User: How does a nanobody grip a surface where acidic side chains surround exposed aromatic and greasy ones? That is the problem at a helix and neighbouring strand of Group-specific protein from Terrilactibacillus, possibly one domain of it.

Target: MIDPTMFDNLKVVLEGIIYDFEMDDRLTILDRTDSIDLAKLNKSYIIDFKRLRGKTSVTLSMTSDLHTLATELLEEDMTDLACQFQLTFHTPIKNPKTDCEALLFIINKHWRQFHPTITQRISYIYPGHHHYSNAIQLKFEDGLTEAEIDDLHSLMTIIVETLNSIDLIFK

Starting nanobody: DVQLQASGGGSVQAGGSLRLSCVASQNDVGNPSPGWYRQVPGSQRERVALIYKDRTKYAGSVEGRFTISRDNAKNSIYLQMNNLKPEDSAVYYCRADYNKMYWGQGTQVTVSS

Computed backbone of the complex, before any changes:
């Protein structure tokens, strides 16, 4: 039996917090995938959730690639190795320019201290008009390591607060 | 892939009882948070009951009347529904969280006045 990896330890703690939030009615889980990509030998944990009555959802994604896994299993130096971590918020919008700027303000209010790379992707289903959606991606260059385990509960709190702030704009 | 087979639905008079069962194909990956949901046509699927570890959670409308349970040896999840009301009429779906989230095919519950 192989000892749990950094990815496995982070996943177990994060998942436990998410289920506790669901049991406390702070969120509802929409979908989840815990997988291994056999071609690339990546481990992935992906979970989608929203506030119980909210319109905004978020996709939380954590990935560990082959290099990181091999370094850990061979008991080599883990310096500078981390699990990849990103969030994507999904919300309907009406006026792309105005709404995207308001959303950027909210994201920065909650997340600027973590220095994410923020990308907004606006889409609509043709031939619809005025029914846009925004996928707001936050990428965290430093990722997650086991040093952040005690911070995961606060991270989840910030995510849920972000969902609430976005939902309140587009009432 | 995991297959979830839901059963135990049917028609019952108000005040009656039903027991729903959901059996998973053999899969050893876990299932940390089994649950039951329900849906009335034209509405979103709503949470009815969840288990996580030693905790259970119920929708307020069913608290005290419904009981969720599991039997890990049989890969089964149950919902005991007592004192049924017409507003409990819906298609009931089980949820299992293995390597991904799976849903049963649904079982109809109809409660007449």
């Amino acid at each position: 039996m192989i000892d749990p990896t950094m990815f496995d330890n982070l996943k177990v703690v994060l998942e436990g917090i998410i289920y506790d939030f669901e049991m406390d009615d702070r969120l509802t889980i929409l979908d989840r995938t815990d997988s291994i990509d056999l071609a690339k030998l990546n481990k992935s944990y992906i979970i989608d959730f929203k506030r119980l009555r909210g319109k905004t959802s978020v996709t939380l994604s954590m990935t560990s690639d082959l290099h990181t896994l091999a370094t850990e299993l061979l008991e080599e130096d883990m310096t500078d190795l981390a699990c990849q971590f990103q969030l994507t918020f999904h919300t309907p919008i009406k006026n792309p320019k105005t709404d995207c700027e308001a959303l950027l303000f909210i994201i920065n209010k909650h997340w600027r201290q973590f220095h994410p790379t923020i990308t907004q992707r606006i889409s609509y289903i043709y031939p619809g008009h005025h029914h846009y959606s925004n996928a707001i991606q936050l990428k965290f260059e430093d990722g997650l390591t086991e040093a952040e385990i005690d911070d995961l509960h606060s991270l989840m709190t910030i995510i849920v607060e972000t969902l609430n702030s976005i939902d309140l704009i587009f009432k | 892939d995991v297959q979830l087979q839901a059963s135990g639905g049917g028609s019952v008079q108000a005040g009656g009882s039903l027991r729903l069962s959901c059996v998973a194909s053999q899969n050893d990956v876990g299932n940390p948070s089994p649950g039951w949901y329900r849906q009335v046509p034209g509405s979103q699927r709503e949470r009815v009951a969840l288990i996580y570890k030693d905790r259970t959670k119920y929708a307020g409308s069913v608290e005290g009347r419904f009981t969720i349970s599991r039997d890990n040896a049989k890969n089964s999840i149950y919902l005991q529904m007592n004192n049924l009301k017409p507003e409990d009429s819906a298609v009931y779906y089980c949820r299992a969280d293995y390597n991904k989230m799976y849903w049963g095919q649904g079982t109809q519950v109809t409660v007449s006045s």

Expert: It has to cover the nonpolar patches while giving nearby charges suitable partners. All structures and binding changes here are computed by a predictive model, not measured. Numbering is sequential along each chain, not an antibody scheme. Mutations are always in the binder, and each mutant is compared with the template, the best design so far.

User: In CDR2, Y52 rests against target Y19 and M23, while R95 in CDR3 forms a salt bridge with target E22. What do Y52V and R95L do?

Expert: They are predicted to be very harmful, leaving no reliable binding pose. Losing aromatic cover, a charge partner or both could be responsible.

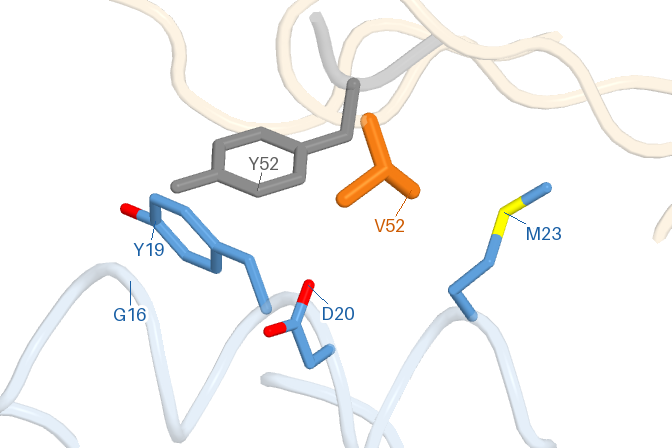
Y52V near target G16, Y19, D20 and M23, with the old side chain gray, the new one orange and target residues blue. The close-ups each come from a single predicted structure, whose polar contacts are dashed; the description keeps to bonds found in a majority of the models.

User: What about L50M, D97S and N99D? L50 touches target E22 and M23, D97 hydrogen-bonds to target Y19 and R32, and N99 pairs backbones with target D34.

Expert: This mutant comes out behind in the prediction. M50 adds contact with target Y19 and D99 keeps the backbone pairing, but S97 loses target R32. That loss may matter, as may placing an acid near target D34.

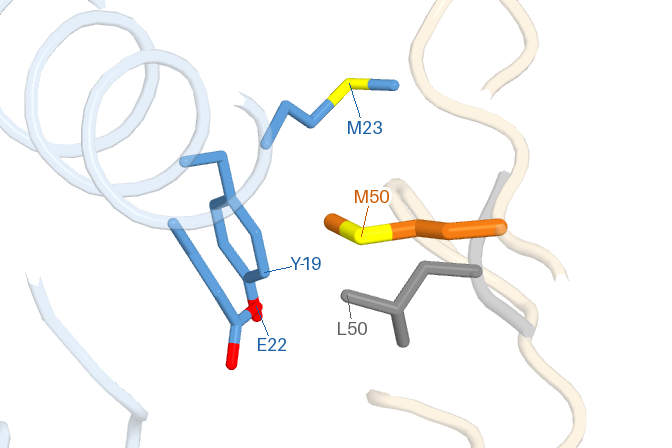
L50M beside target Y19, E22 and M23.

User: And Y52A with D97E, changing the ring on the target helix and the acid by target Y19 and R32?

Expert: The modelled interaction gets much weaker, with no dependable pose. Alanine offers little cover, and glutamate's extra length may misplace the charge.

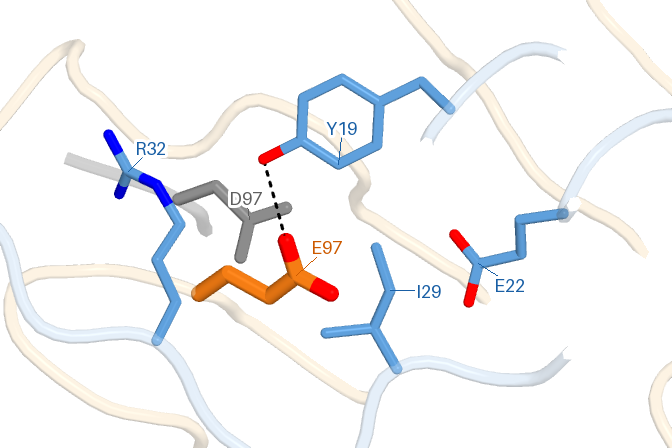
D97E with target Y19, E22, I29 and R32.

User: K57 touches target M23 and pairs with D25. M101 lies along target I29, L30 and D31, with a backbone bond to R32. How do K57R and M101L fare?

Expert: They are inferior by the score. R57 adds a salt bridge to target D24, but L101 loses target L30 and the backbone bond. Branched leucine may fit the strand less well, though neither mutation is isolated.

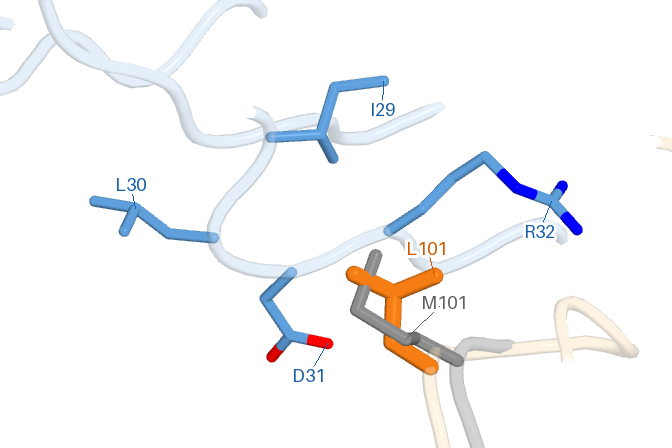
M101L against target I29, L30, D31 and R32.

User: What of L50K, Y52L and N99L, where L50 and Y52 meet the target helix and N99 the backbone of target D34?

Expert: The combination is predicted to be strongly deleterious, and the pose becomes uncertain. Removing the ring while putting a charge beside target M23 plausibly spoils the nonpolar patch.

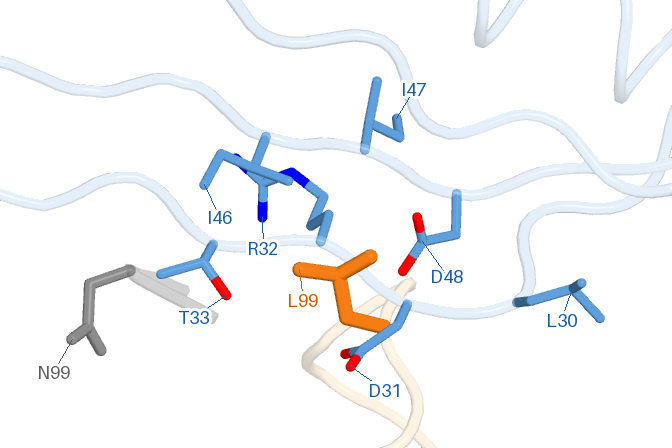
N99L, overlaid on the template's pose, near target L30 to T33 and I46 to D48.

User: Suppose M101, on the target strand from I29 to R32, changes alone, as M101F.

Expert: That comes out ahead in the prediction and becomes the template. F101 lies against that whole stretch, and binder D97 gains a salt bridge with target R32, although binder R95 loses its bridge to E22. The broad ring probably covers the strand better in this setting.

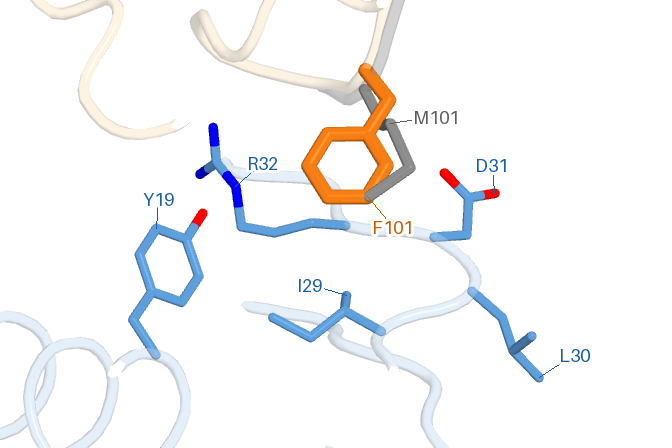
M101F with target Y19 and I29 to R32.

User: D97 now engages target Y19 and R32, while K100 only grazes target R32 and T33. What about D97I and K100R?

Expert: The prediction puts them far behind, without a trustworthy pose. Isoleucine can make neither aspartate's hydrogen bond nor its salt bridge, the likelier problem given that position 100 stays positive.

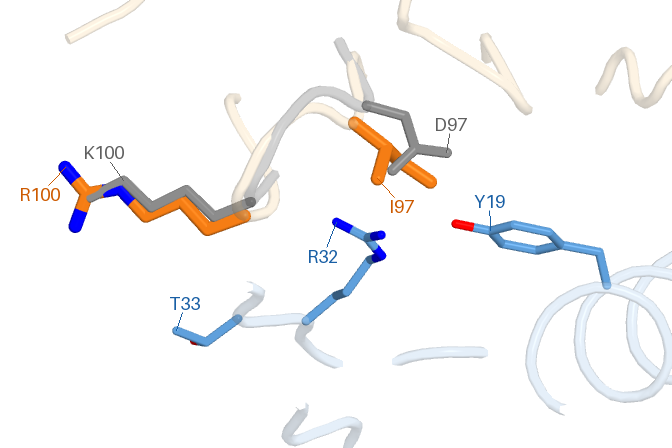
D97I and K100R near target Y19, R32 and T33.

User: How about Y52S, K57R and F101L? Y52 covers target Y19 and M23, K57 meets M23 and D25, and F101 lines the strand.

Expert: Together they are predicted to be very harmful, and no clear pose emerges. Stripping aromatic rings from both the helix and strand contacts may be the cause.

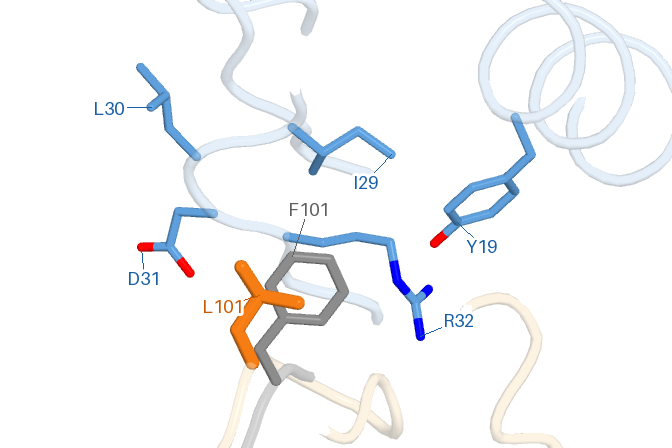
F101L with target Y19 and I29 to R32.

User: What does K100Y do to that glancing contact with target R32 and T33?

Expert: The modelled interaction gets weaker. Y100 settles against target T33, but binder D97 loses its salt bridge with target R32. The new contact may come at the expense of the loop's fit.

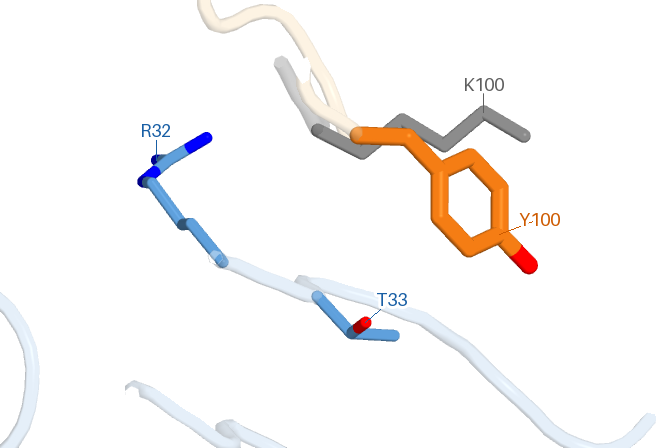
K100Y beside target R32 and T33.

User: In CDR1, S33 touches target Y19, and in CDR3, Y98 hydrogen-bonds through its backbone to target R32. What happens with S33Y and Y98R?

Expert: The pair is predicted to be beneficial, and both enter the template. Y33 spreads over target Y19, E22 and M23 and hydrogen-bonds to E22, while R98 keeps the backbone bond. Tyrosine's ring and hydroxyl seem suited to this mixed surface, but arginine's charge could also help near an acidic target.

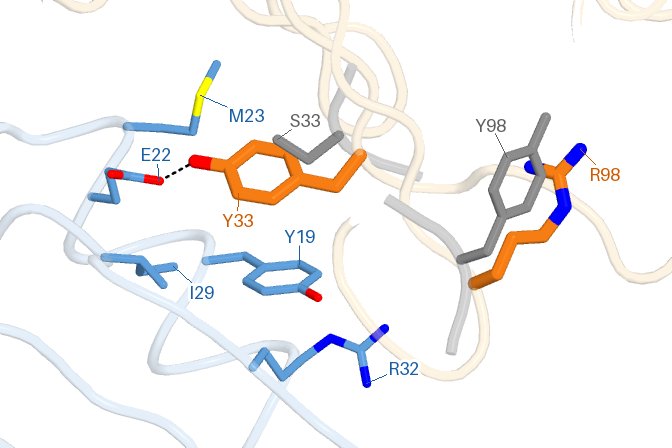
S33Y and Y98R with target Y19, E22, M23, I29 and R32.

User: Consider K57L, N99D and F101W. K57 pairs with target D25, N99 with the D34 backbone, and F101 touches target I29, D31 and R32.

Expert: This mutant is far inferior by the score and has no settled pose. A lost salt bridge, an added acid and an oversized ring are all possible causes.

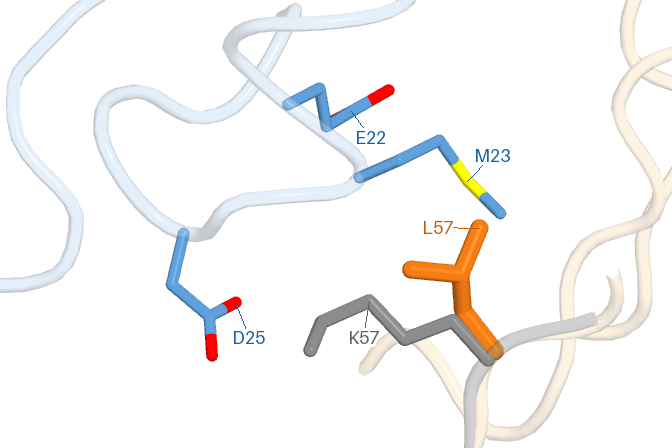
K57L, overlaid on the template's pose, near target E22, M23 and D25.

User: And F101M alone, replacing the ring on target I29, D31 and R32?

Expert: It is predicted to be strongly deleterious. M101 touches the same residues but lacks the backbone bond to target R32, and binder D97 no longer leans on target Y19. The ring may help seat CDR3 in this template.

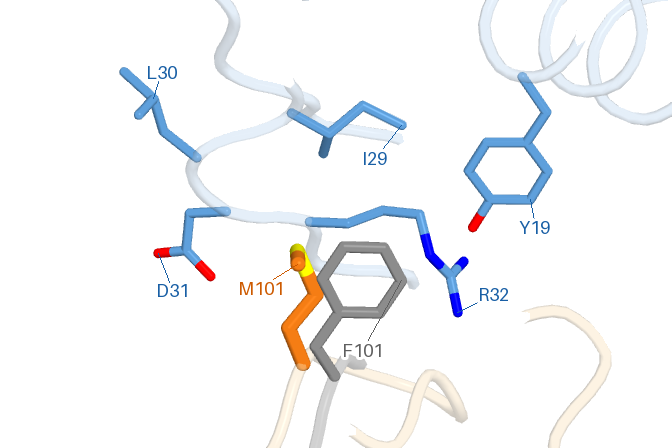
F101M with target Y19 and I29 to R32.

User: Binder P32 has no consistent partner now. What if P32Q accompanies F101M on the strand?

Expert: The modelled interaction again gets much weaker than the template's. Q32 only brushes target E15 and R32. M101 keeps its backbone bond this time, so that bond cannot explain both results.

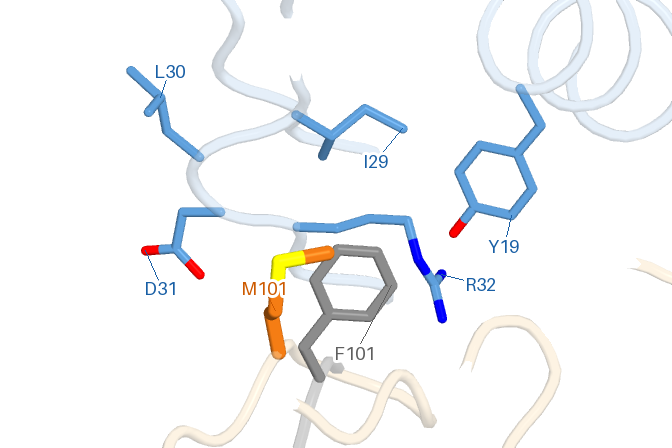
F101M, in the mutant with P32Q, near target Y19 and I29 to R32.

User: What does P32Q do by itself at that unengaged position?

Expert: It is predicted to be neutral, so the template stays. Q32 hydrogen-bonds to target E15 and touches Y19, perhaps gaining little over contact with water. This points to F101M as the previous mutant's liability.

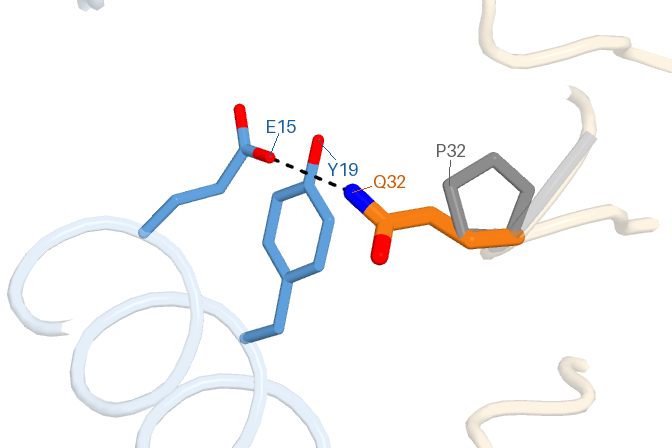
P32Q beside target E15 and Y19.

User: How do K57M and R98M fare? K57 meets target M23 and D25, and R98's backbone bonds to target R32.

Expert: They come out far behind in the prediction, with no credible pose. Both remove positive charge facing an acidic target, which probably matters.

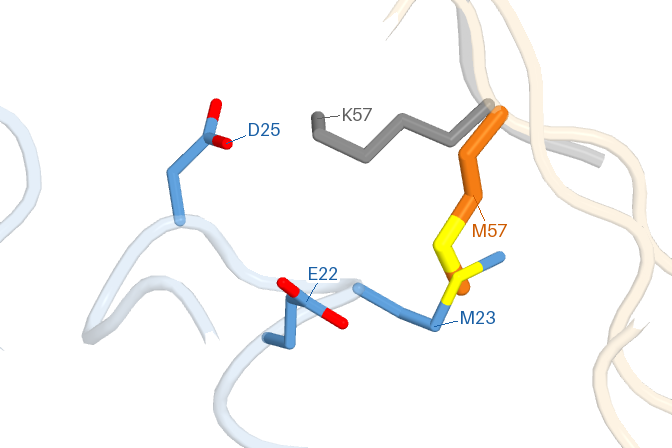
K57M, overlaid on the template's pose, near target E22, M23 and D25.

User: What about G30F, L50N and F101M? G30 has no steady partner, L50 touches target E22 and M23, and F101 lines the strand.

Expert: This mutant is superior by the score, and all three mutations are kept. F30 still has no regular partner, N50 touches target M23, and M101 lies on target I29, D31 and R32. Binder framework residues Y37 and Q44 gain hydrogen bonds to target E22 and K50, respectively, while binder R55 loses target M23 and D24. Since F101M alone is predicted to be harmful, G30F, L50N or both apparently change its setting. Smaller, polar N50 may let the framework approach, but the contacts don't settle it.

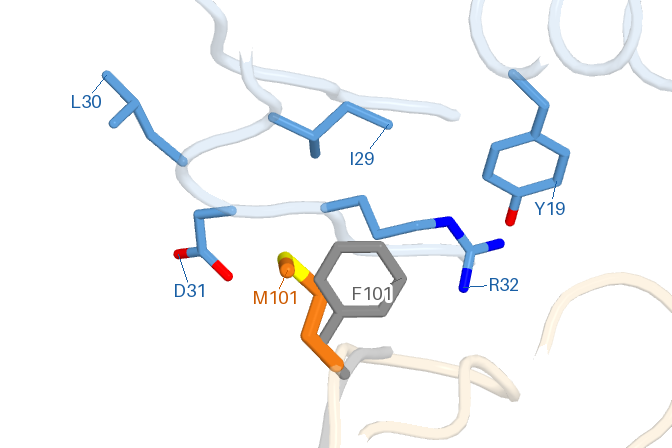
F101M, in the mutant with G30F and L50N, near target Y19 and I29 to R32.

User: Which design is best overall?

Expert: That last mutant, which carries G30F, S33Y, L50N and Y98R, with methionine restored at 101. It comes out far ahead of the start in the prediction, with a confidently modelled interface.

Final nanobody: DVQLQASGGGSVQAGGSLRLSCVASQNDVFNPYPGWYRQVPGSQRERVANIYKDRTKYAGSVEGRFTISRDNAKNSIYLQMNNLKPEDSAVYYCRADRNKMYWGQGTQVTVSS

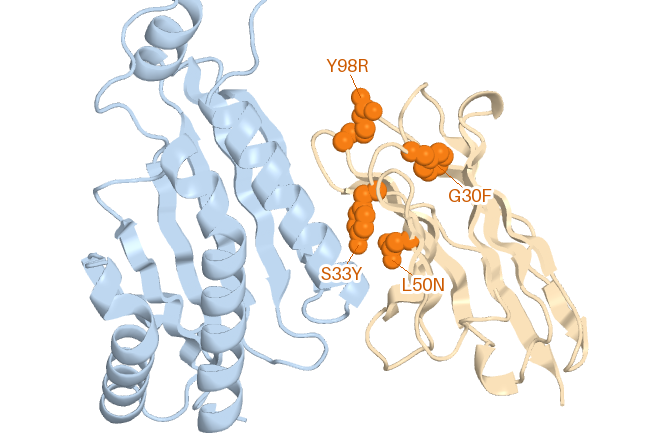
The final complex, with the target pale blue, the binder pale orange and side chains differing from the start as orange spheres.

User: So what does this target want from a binder?

Expert: The predictions favor aromatic cover for target Y19 and M23, supplied by binder Y33 and Y52. Around that patch they favor positive side chains, with binder R47, R55, K57 and R95 meeting target D25, D20, D24 and E22, respectively. Along the target strand, they favor a short acid at binder 97 for target Y19 and R32, backbone hydrogen bonds from 98 and 99, and phenylalanine or methionine at 101, depending on the other mutations.

They disfavor shrinking binder Y52, replacing D97 and removing positive charges, although that evidence comes from combined mutations. Tyrosine at binder 100 is disfavored on its own, a reminder that an added contact need not improve predicted binding.